Client: A tryptophan sits on a helix at this site on methylated-DNA--protein-cysteine methyltransferase, a DNA repair protein from Caldicellulosiruptor.

The target is: MKISIGYLLSPLGLIKIVGQDDSVVSVEFVSHKDEDEVISPVVKEAILQLEEYFEGKRTTFELKLQLQGTEFQKRVWNELIKVPFGSVISYRELAKKVGKPQGARAVGNAVGKNPAVIIVPCHRVVKSDGTLGGYSAGIHKKMWLLEHEKITF

The starting minibinder, where all mutations are made, is: NNDGELATDEQKIDLMNEFQKFVDELFDALTAQGTPEAKKLMGKLIKEVKAMIFKMVRLMGEPDFTNKKLKKLRKEMEAFMKKLMEAYEKVQ

Predicted complex (target, then binder):
Amino acid sequence: MKISIGYLLSPLGLIKIVGQDDSVVSVEFVSHKDEDEVISPVVKEAILQLEEYFEGKRTTFELKLQLQGTEFQKRVWNELIKVPFGSVISYRELAKKVGKPQGARAVGNAVGKNPAVIIVPCHRVVKSDGTLGGYSAGIHKKMWLLEHEKITF
Amino acid sequence: NNDGELATDEQKIDLMNEFQKFVDELFDALTAQGTPEAKKLMGKLIKEVKAMIFKMVRLMGEPDFTNKKLKKLRKEMEAFMKKLMEAYEKVQ
């Protein structure tokens, strides 16, 4: 088991990428480099794909993920990955897809605990009335990502 | 002076953090206000913020991004932030 760590200064600030063996474990916005870099092939590849996404050259990610969470959280995140670039889903619709049609609030909590921002596209989840809802890293980042993907809101 | 020396990664990160924090606080304030005018302004401002961010990323990514260029970009960022505050005050 080998942990790797890399950083990307993105249009939305500093991103920390953590890998374990050949899988991405987390992607988070951070304010500073709080650990030494330990570059690996998977971290290098994740940085490359995120750069391509921000440059408008990539709409899908081809990375192995090993996300830690409850079985319900993983179900939510796995369904969320299926929402394509340039599309949105409501919390209510996502709740139906994960087998909890009355569970929009529980789904919202799981969406907010997303360990791999952008790659697991929690920014593509909106309220049924078309309003944005929240984003753990700040509403302007969600607006930026949606605008980047050509989504009107 | 060190104007000719390349800006460090830490200096670039700090500049982006400063800008991102300002935008976070501005958009939080507009969101809390919740008026139609505040919502309309957020929709306009995100496009202007996007343009400023693209400029910052492009310049800071140049192989010759010196401390002199960092100081110039900081002044441009500060002028832009002042412009955003003026727009914010108009919808109060």

Consultant: The structures and binding changes are all computed predictions, not laboratory measurements.

Client: Would a variant with Val23→Arg, Phe54→Ile and Val57→Pro beat the starting design?

Consultant: Probably not; it is predicted to fall far short. The original residues touch target His140, Trp144 and Pro11, respectively. Proline may disrupt the binder's second helix, but the variant cannot be placed reliably, so the cause is uncertain.

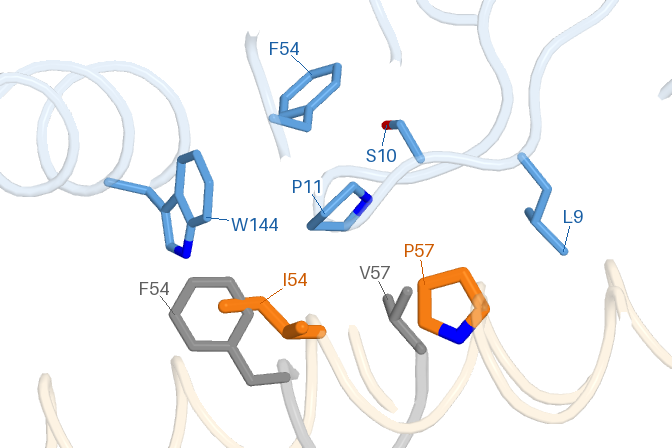
Val57→Pro and Phe54→Ile near target Pro11 and Trp144, with old side chains gray, new ones orange and target residues blue. Each close-up shows one of several predicted models, with close polar atoms joined by dashes; a bond that most other predictions lack is treated as absent in the text.

Client: Would Ile46→Glu, Ile53→Phe and Phe54→Tyr hurt the binder's grip?

Consultant: Yes, predicted binding weakens greatly, with no dependable arrangement. Binder Ile46 lies against target His140, Met143 and Trp144, where burying a charge could be costly, though the two aromatic mutations may contribute.

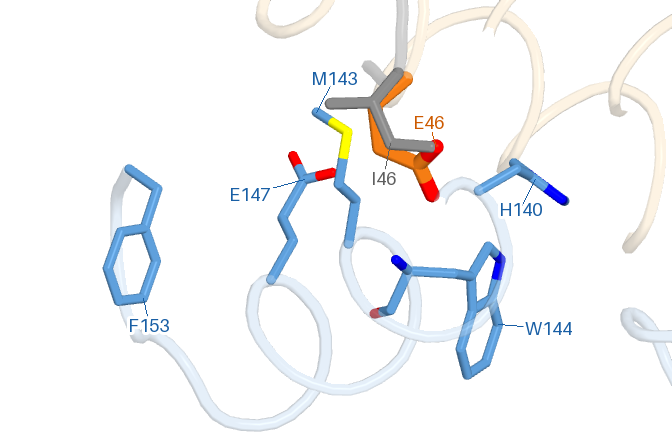
Ile46→Glu near target His140, Met143 and Trp144.

Client: Do Lys12→Met, Val23→Trp and Ile46→Leu reduce affinity?

Consultant: No, modelled affinity seems steady. Position 12 still grazes target Leu9, and tryptophan keeps the contact with target His140. Leucine retains only target Met143, apparently a tolerable loss.

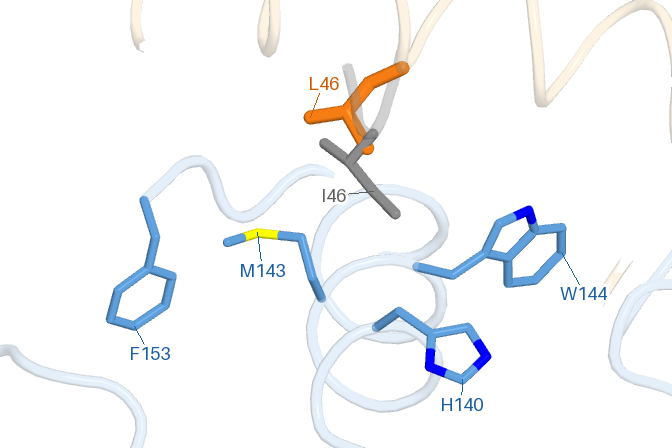
Ile46→Leu near target Met143 and Trp144.

Client: Is the Asn17→Arg, Ile53→Phe variant a poorer binder?

Consultant: Yes, it is predicted to be poorer. Both positions keep their target partners, Ser31 and Pro11. Despite gains elsewhere, binder Ile13 loses target Leu9 and binder Asp24 loses its salt bridge to target Lys141, so the added bulk may shift the fit.

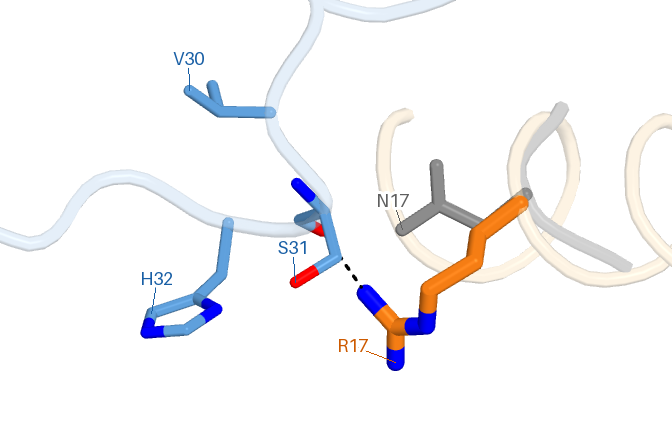
Asn17→Arg near target Ser31.

Client: If built, would Phe27→Asn with Ile53→Phe beat the start?

Consultant: Probably not; expected binding is far weaker, with no trustworthy placement. Binder Phe27 covers target His140 and Met143, which small, polar asparagine probably cannot do, although Ile53→Phe may share the blame.

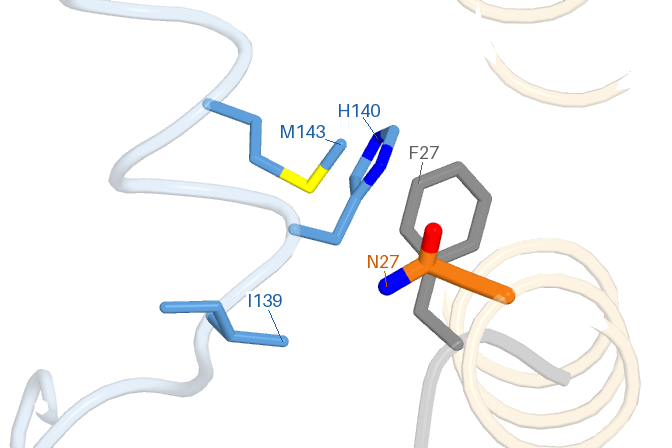
Phe27→Asn near target His140 and Met143.

Client: Would Asp9→Lys, Ile13→Leu and Ile53→Phe loosen the grip?

Consultant: Yes, greatly, in the prediction. A salt bridge to target Lys33 gives way to two neighbouring positive charges, which presumably repel. Leucine keeps target Leu14 but loses target Leu9 and Lys33, while phenylalanine still meets target Pro11.

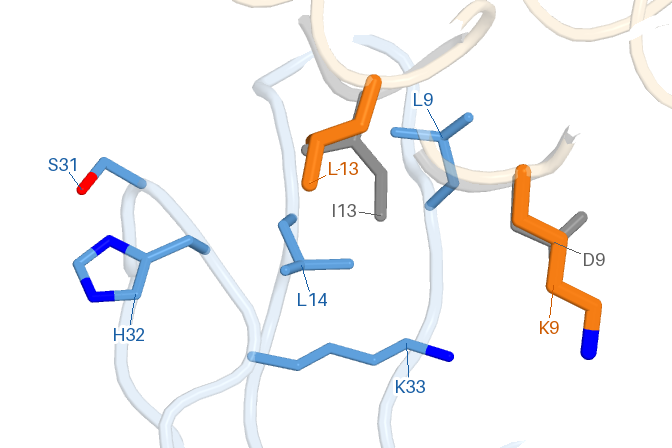
Ile13→Leu and Asp9→Lys near target Leu14 and Lys33.

Client: Do Asn17→Thr, Val23→Thr and Phe27→Asn lower affinity?

Consultant: Yes, computed affinity drops sharply, and no reliable complex emerges. The original residues meet target Ser31, His140 and Met143. Both variants carrying Phe27→Asn fare badly, suggesting that this position needs hydrophobic bulk, though neither isolates it.

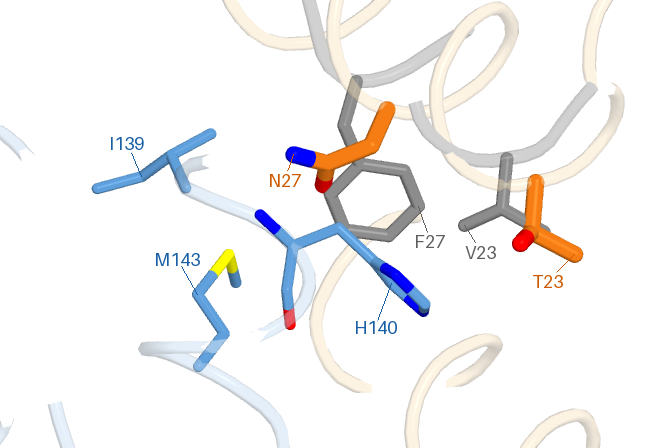
Phe27→Asn and Val23→Thr near target His140 and Met143.

Client: Is the Thr31→Arg, Gly43→Lys variant poorer than the start?

Consultant: No, it is predicted to bind better and becomes the best design so far. Threonine and glycine hardly reach the target. Arginine rests on target Ile139 and hydrogen-bonds to the target's Gly133 backbone; lysine lies against target Phe153 and bonds to its backbone. Longer reach probably extends the interface, through either mutation or both.

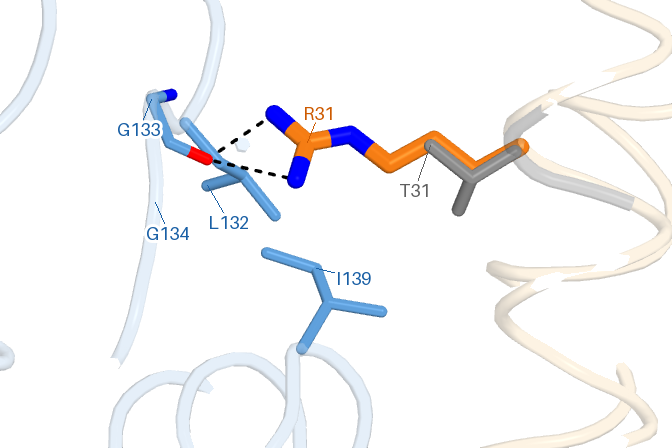
Thr31→Arg near target Gly133 and Ile139.

Client: Would adding Asp9→Ala, Gln20→Leu and Phe54→Asn beat that design?

Consultant: Probably not; they are predicted to be even. Alanine gives up target Lys33 and asparagine gives up target Trp144. Leucine keeps target Leu12 without glutamine's hydrogen bonds. Binder Asp24 regains its salt bridge, lost in the previous variant, which may partly compensate.

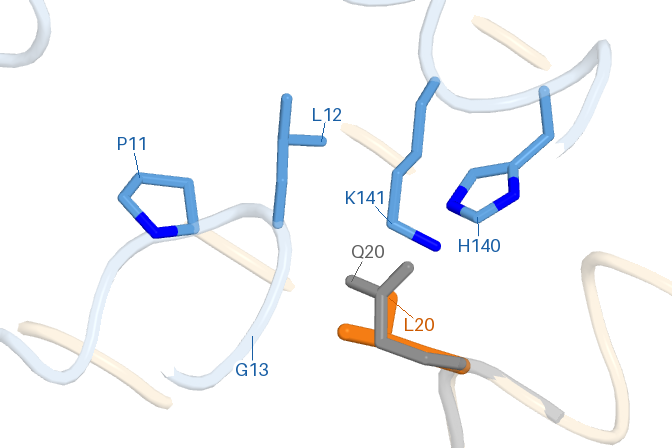
Gln20→Leu near target Leu12 and His140.

Client: Would Gln20→Met, Ile53→Ser and Glu78→Lys hurt binding?

Consultant: No, predicted binding improves, making this the best design so far. Methionine trades hydrogen bonds for packing between target Leu12 and His140. Serine stays against target Pro11 and adds a hydrogen bond to target Trp144. Either could explain the gain; position 78 has no lasting target contact.

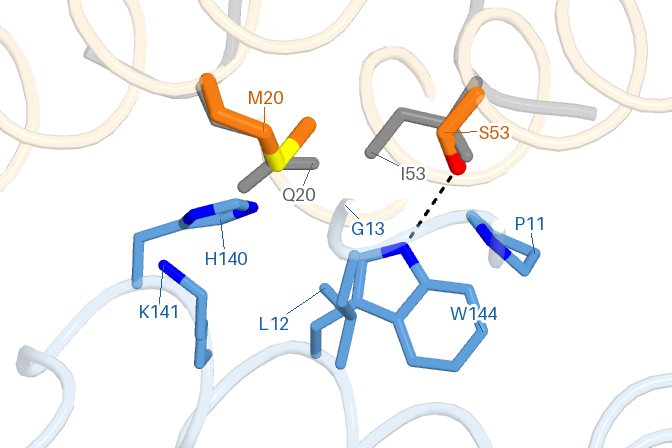
Gln20→Met and Ile53→Ser near target Pro11, Leu12, His140 and Trp144.

Client: From there, do Asn17→Ser, Ser53→Ile and Met60→Ile reduce affinity?

Consultant: Yes, modelled affinity decreases. Position 53 loses its bond to target Trp144, and position 17 keeps its bond to target Ser31 but loses the packing. Closer contact between binder Ile60 and target Leu9 apparently cannot compensate. This supports a polar residue at 53 without proving the case.

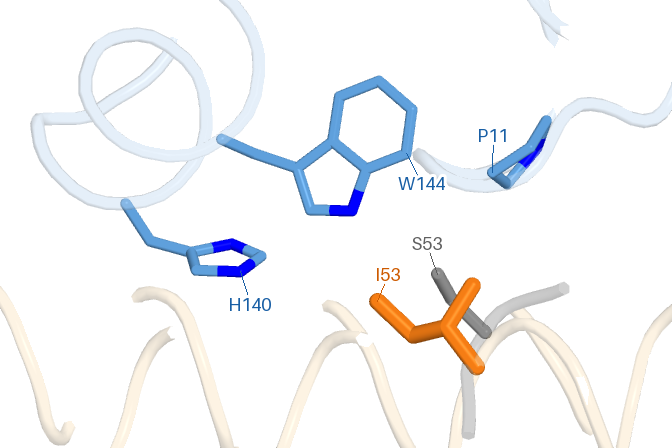
Ser53→Ile near target Pro11 and Trp144.

Client: Is the Val23→Ala, Leu26→Ile, Arg31→Glu variant poorer than the best design so far?

Consultant: No, it is predicted to be equivalent. Alanine still touches target His140, and position 26 stays off the interface. Glutamate keeps target Ile139 without bonding to target Gly133, suggesting that bond is dispensable.

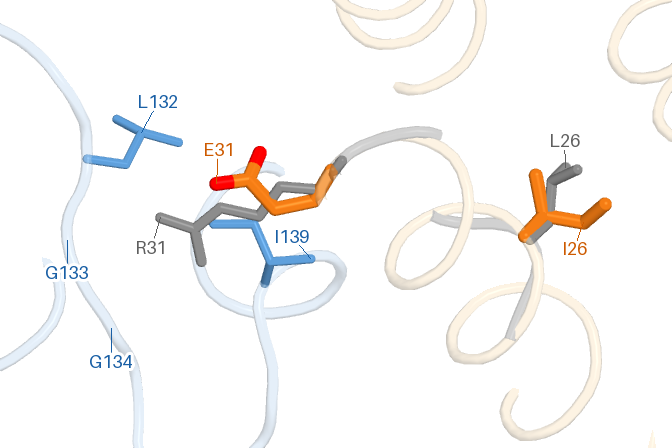
Arg31→Glu and Leu26→Ile, with target Gly133 and Ile139.

Client: Assuming Asp24→Asn with Phe27→Met were built, would it bind better?

Consultant: Probably not; expected binding is level. Asparagine loses the salt bridge to target Lys141 but still hydrogen-bonds to target His140. Methionine covers target His140 and Met143 as phenylalanine does, so a ring seems unnecessary.

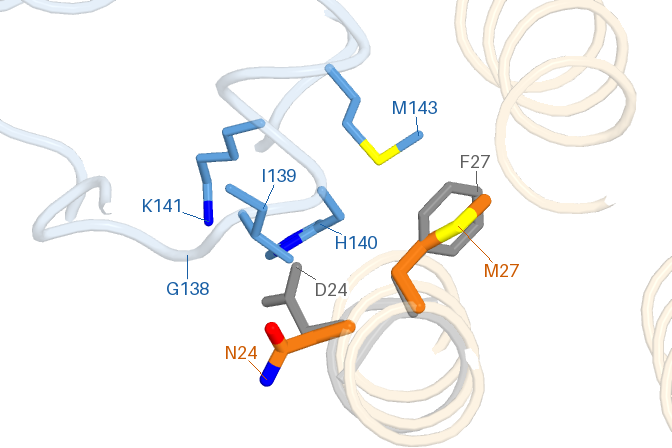
Phe27→Met and Asp24→Asn near target His140, Lys141 and Met143.

Client: Would Val23→Leu, Arg31→Trp and Lys50→Asn weaken the grip?

Consultant: No, it is expected to hold steady. Leucine keeps target His140, while tryptophan forgoes the backbone bond and lies on target Leu132 and Ile139. Asparagine loses target His148 but touches target Trp144 and Glu147. New packing may offset the lost bonds.

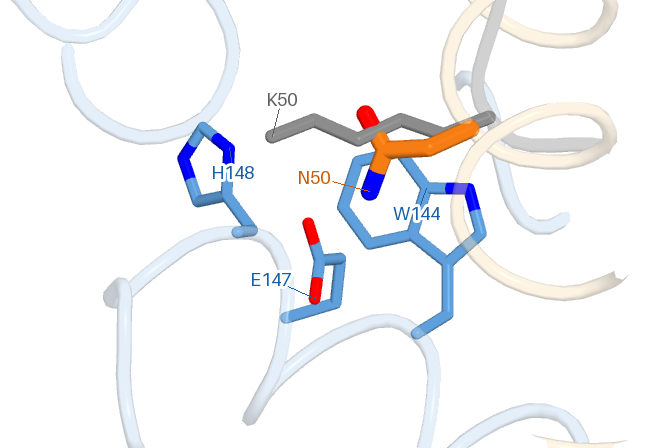
Lys50→Asn near target Trp144, Glu147 and His148.

Client: Do Arg31→Lys and Ser53→Asn reduce affinity?

Consultant: No, computed affinity seems unchanged. Lysine keeps only target Ile139. Asparagine, compact and polar like serine, preserves the bond to target Trp144 and adds one to the target's Pro11 backbone.

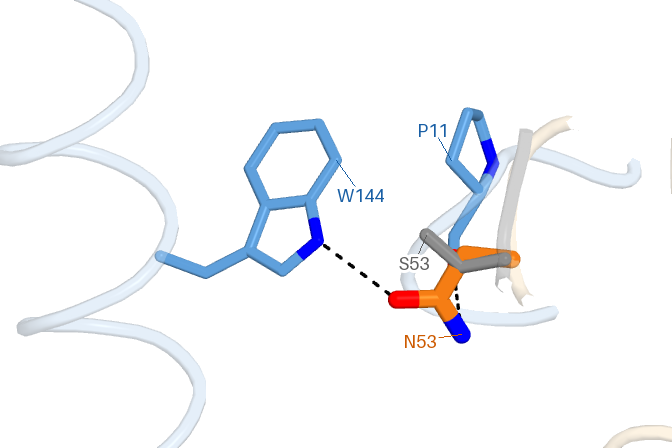
Ser53→Asn near target Pro11 and Trp144.

Client: Is the Val23→Asp, Arg31→Leu variant a poorer binder?

Consultant: No, an equivalent one by prediction. Aspartate still meets target His140, and leucine touches target Ile139 without arginine's hydrogen bond. Both positions seem to accept very different chemistry.

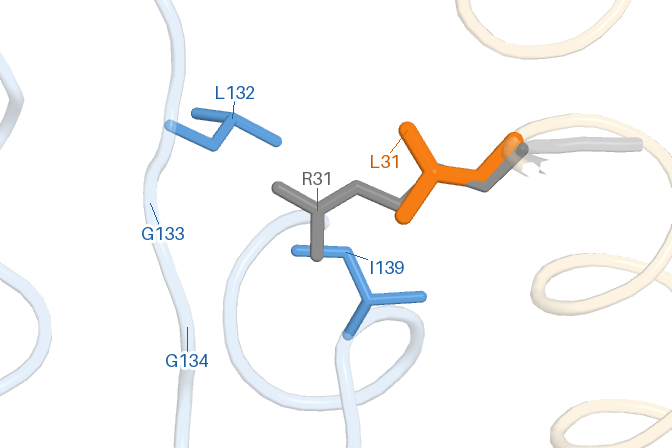
Arg31→Leu near target Gly133 and Ile139.

Client: Would Val49→Leu, Lys50→Arg and Phe54→Tyr beat the best design so far?

Consultant: Probably not; the prediction is a tie. Position 49 loses marginal contacts, and arginine adds target Glu147 to lysine's partners. Tyrosine bonds to target His148 and the backbone of the target's own Phe54. Meanwhile binder Ser53 loses its bond to target Trp144 and binder Met20 leaves target His140, perhaps cancelling the gains.

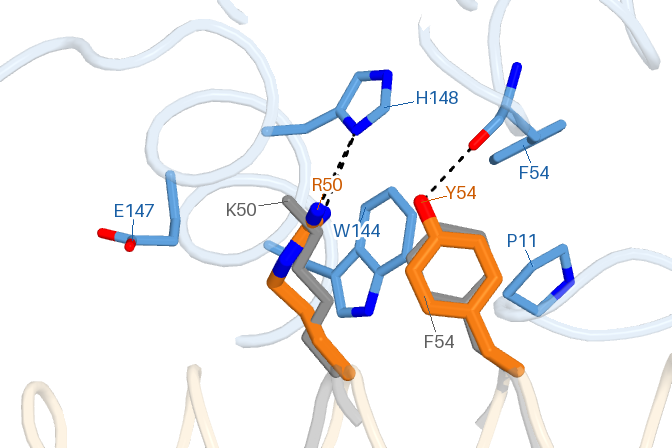
Phe54→Tyr and Lys50→Arg near target Phe54, Trp144 and His148.

Client: Would Arg31→Tyr, Glu48→Asp and Phe54→Lys hurt binding?

Consultant: No, predicted binding holds. Tyrosine reproduces arginine's contacts, and position 48 remains uninvolved. Lysine still lies along target Pro11 and Trp144, probably using its hydrocarbon stem, and bonds to the target's Phe54 backbone.

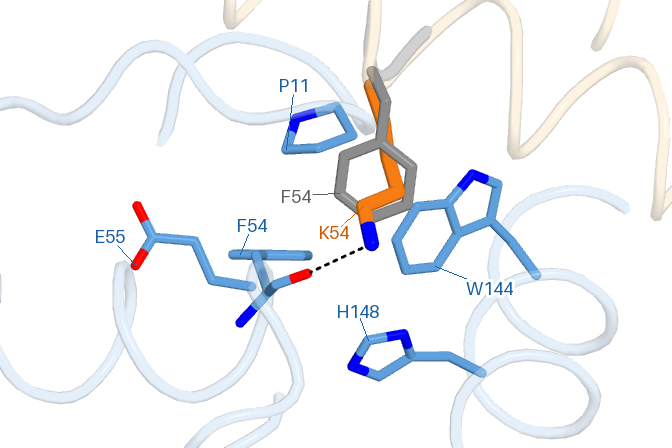
Phe54→Lys near target Pro11, Phe54 and Trp144.

Client: Which design is best overall?

Consultant: The one carrying Thr31→Arg, Gly43→Lys, Gln20→Met, Ile53→Ser and Glu78→Lys. It is predicted to bind far better than the start, with a confidently modelled interface.

Its sequence is: NNDGELATDEQKIDLMNEFMKFVDELFDALRAQGTPEAKKLMKKLIKEVKAMSFKMVRLMGEPDFTNKKLKKLRKEMKAFMKKLMEAYEKVQ

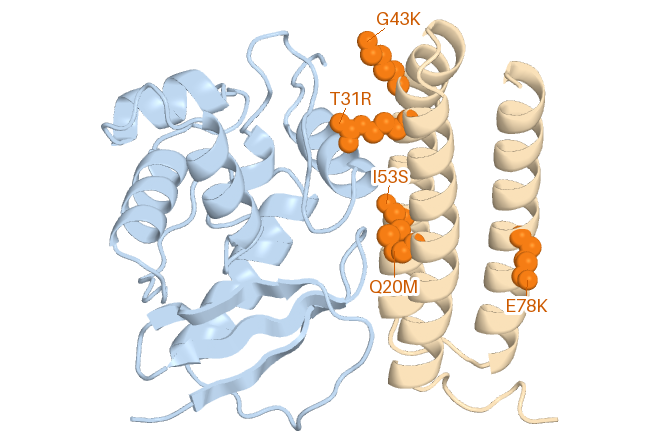
The final complex, with the target pale blue, the binder pale orange and side chains that differ from the start as orange spheres.

Client: What does this target want from a binder?

Consultant: The predictions favor hydrophobic side chains at binder positions 27 and 46, against the target helix bearing His140, Met143 and Trp144. Around them, they favor methionine at 20 together with a compact hydrogen-bonding residue at 53, and side chains at 31 and 43 that reach target Ile139 and Phe153. Binder positions 23 and 31 accept varied chemistry, and 50 and 54 tolerate several substitutions in the improved designs.

They disfavor asparagine at 27, glutamate at 46, phenylalanine at 53, proline at 57 within the helix, and a positive charge at 9 facing target Lys33. Every variant combines mutations, so each of these preferences remains an inference.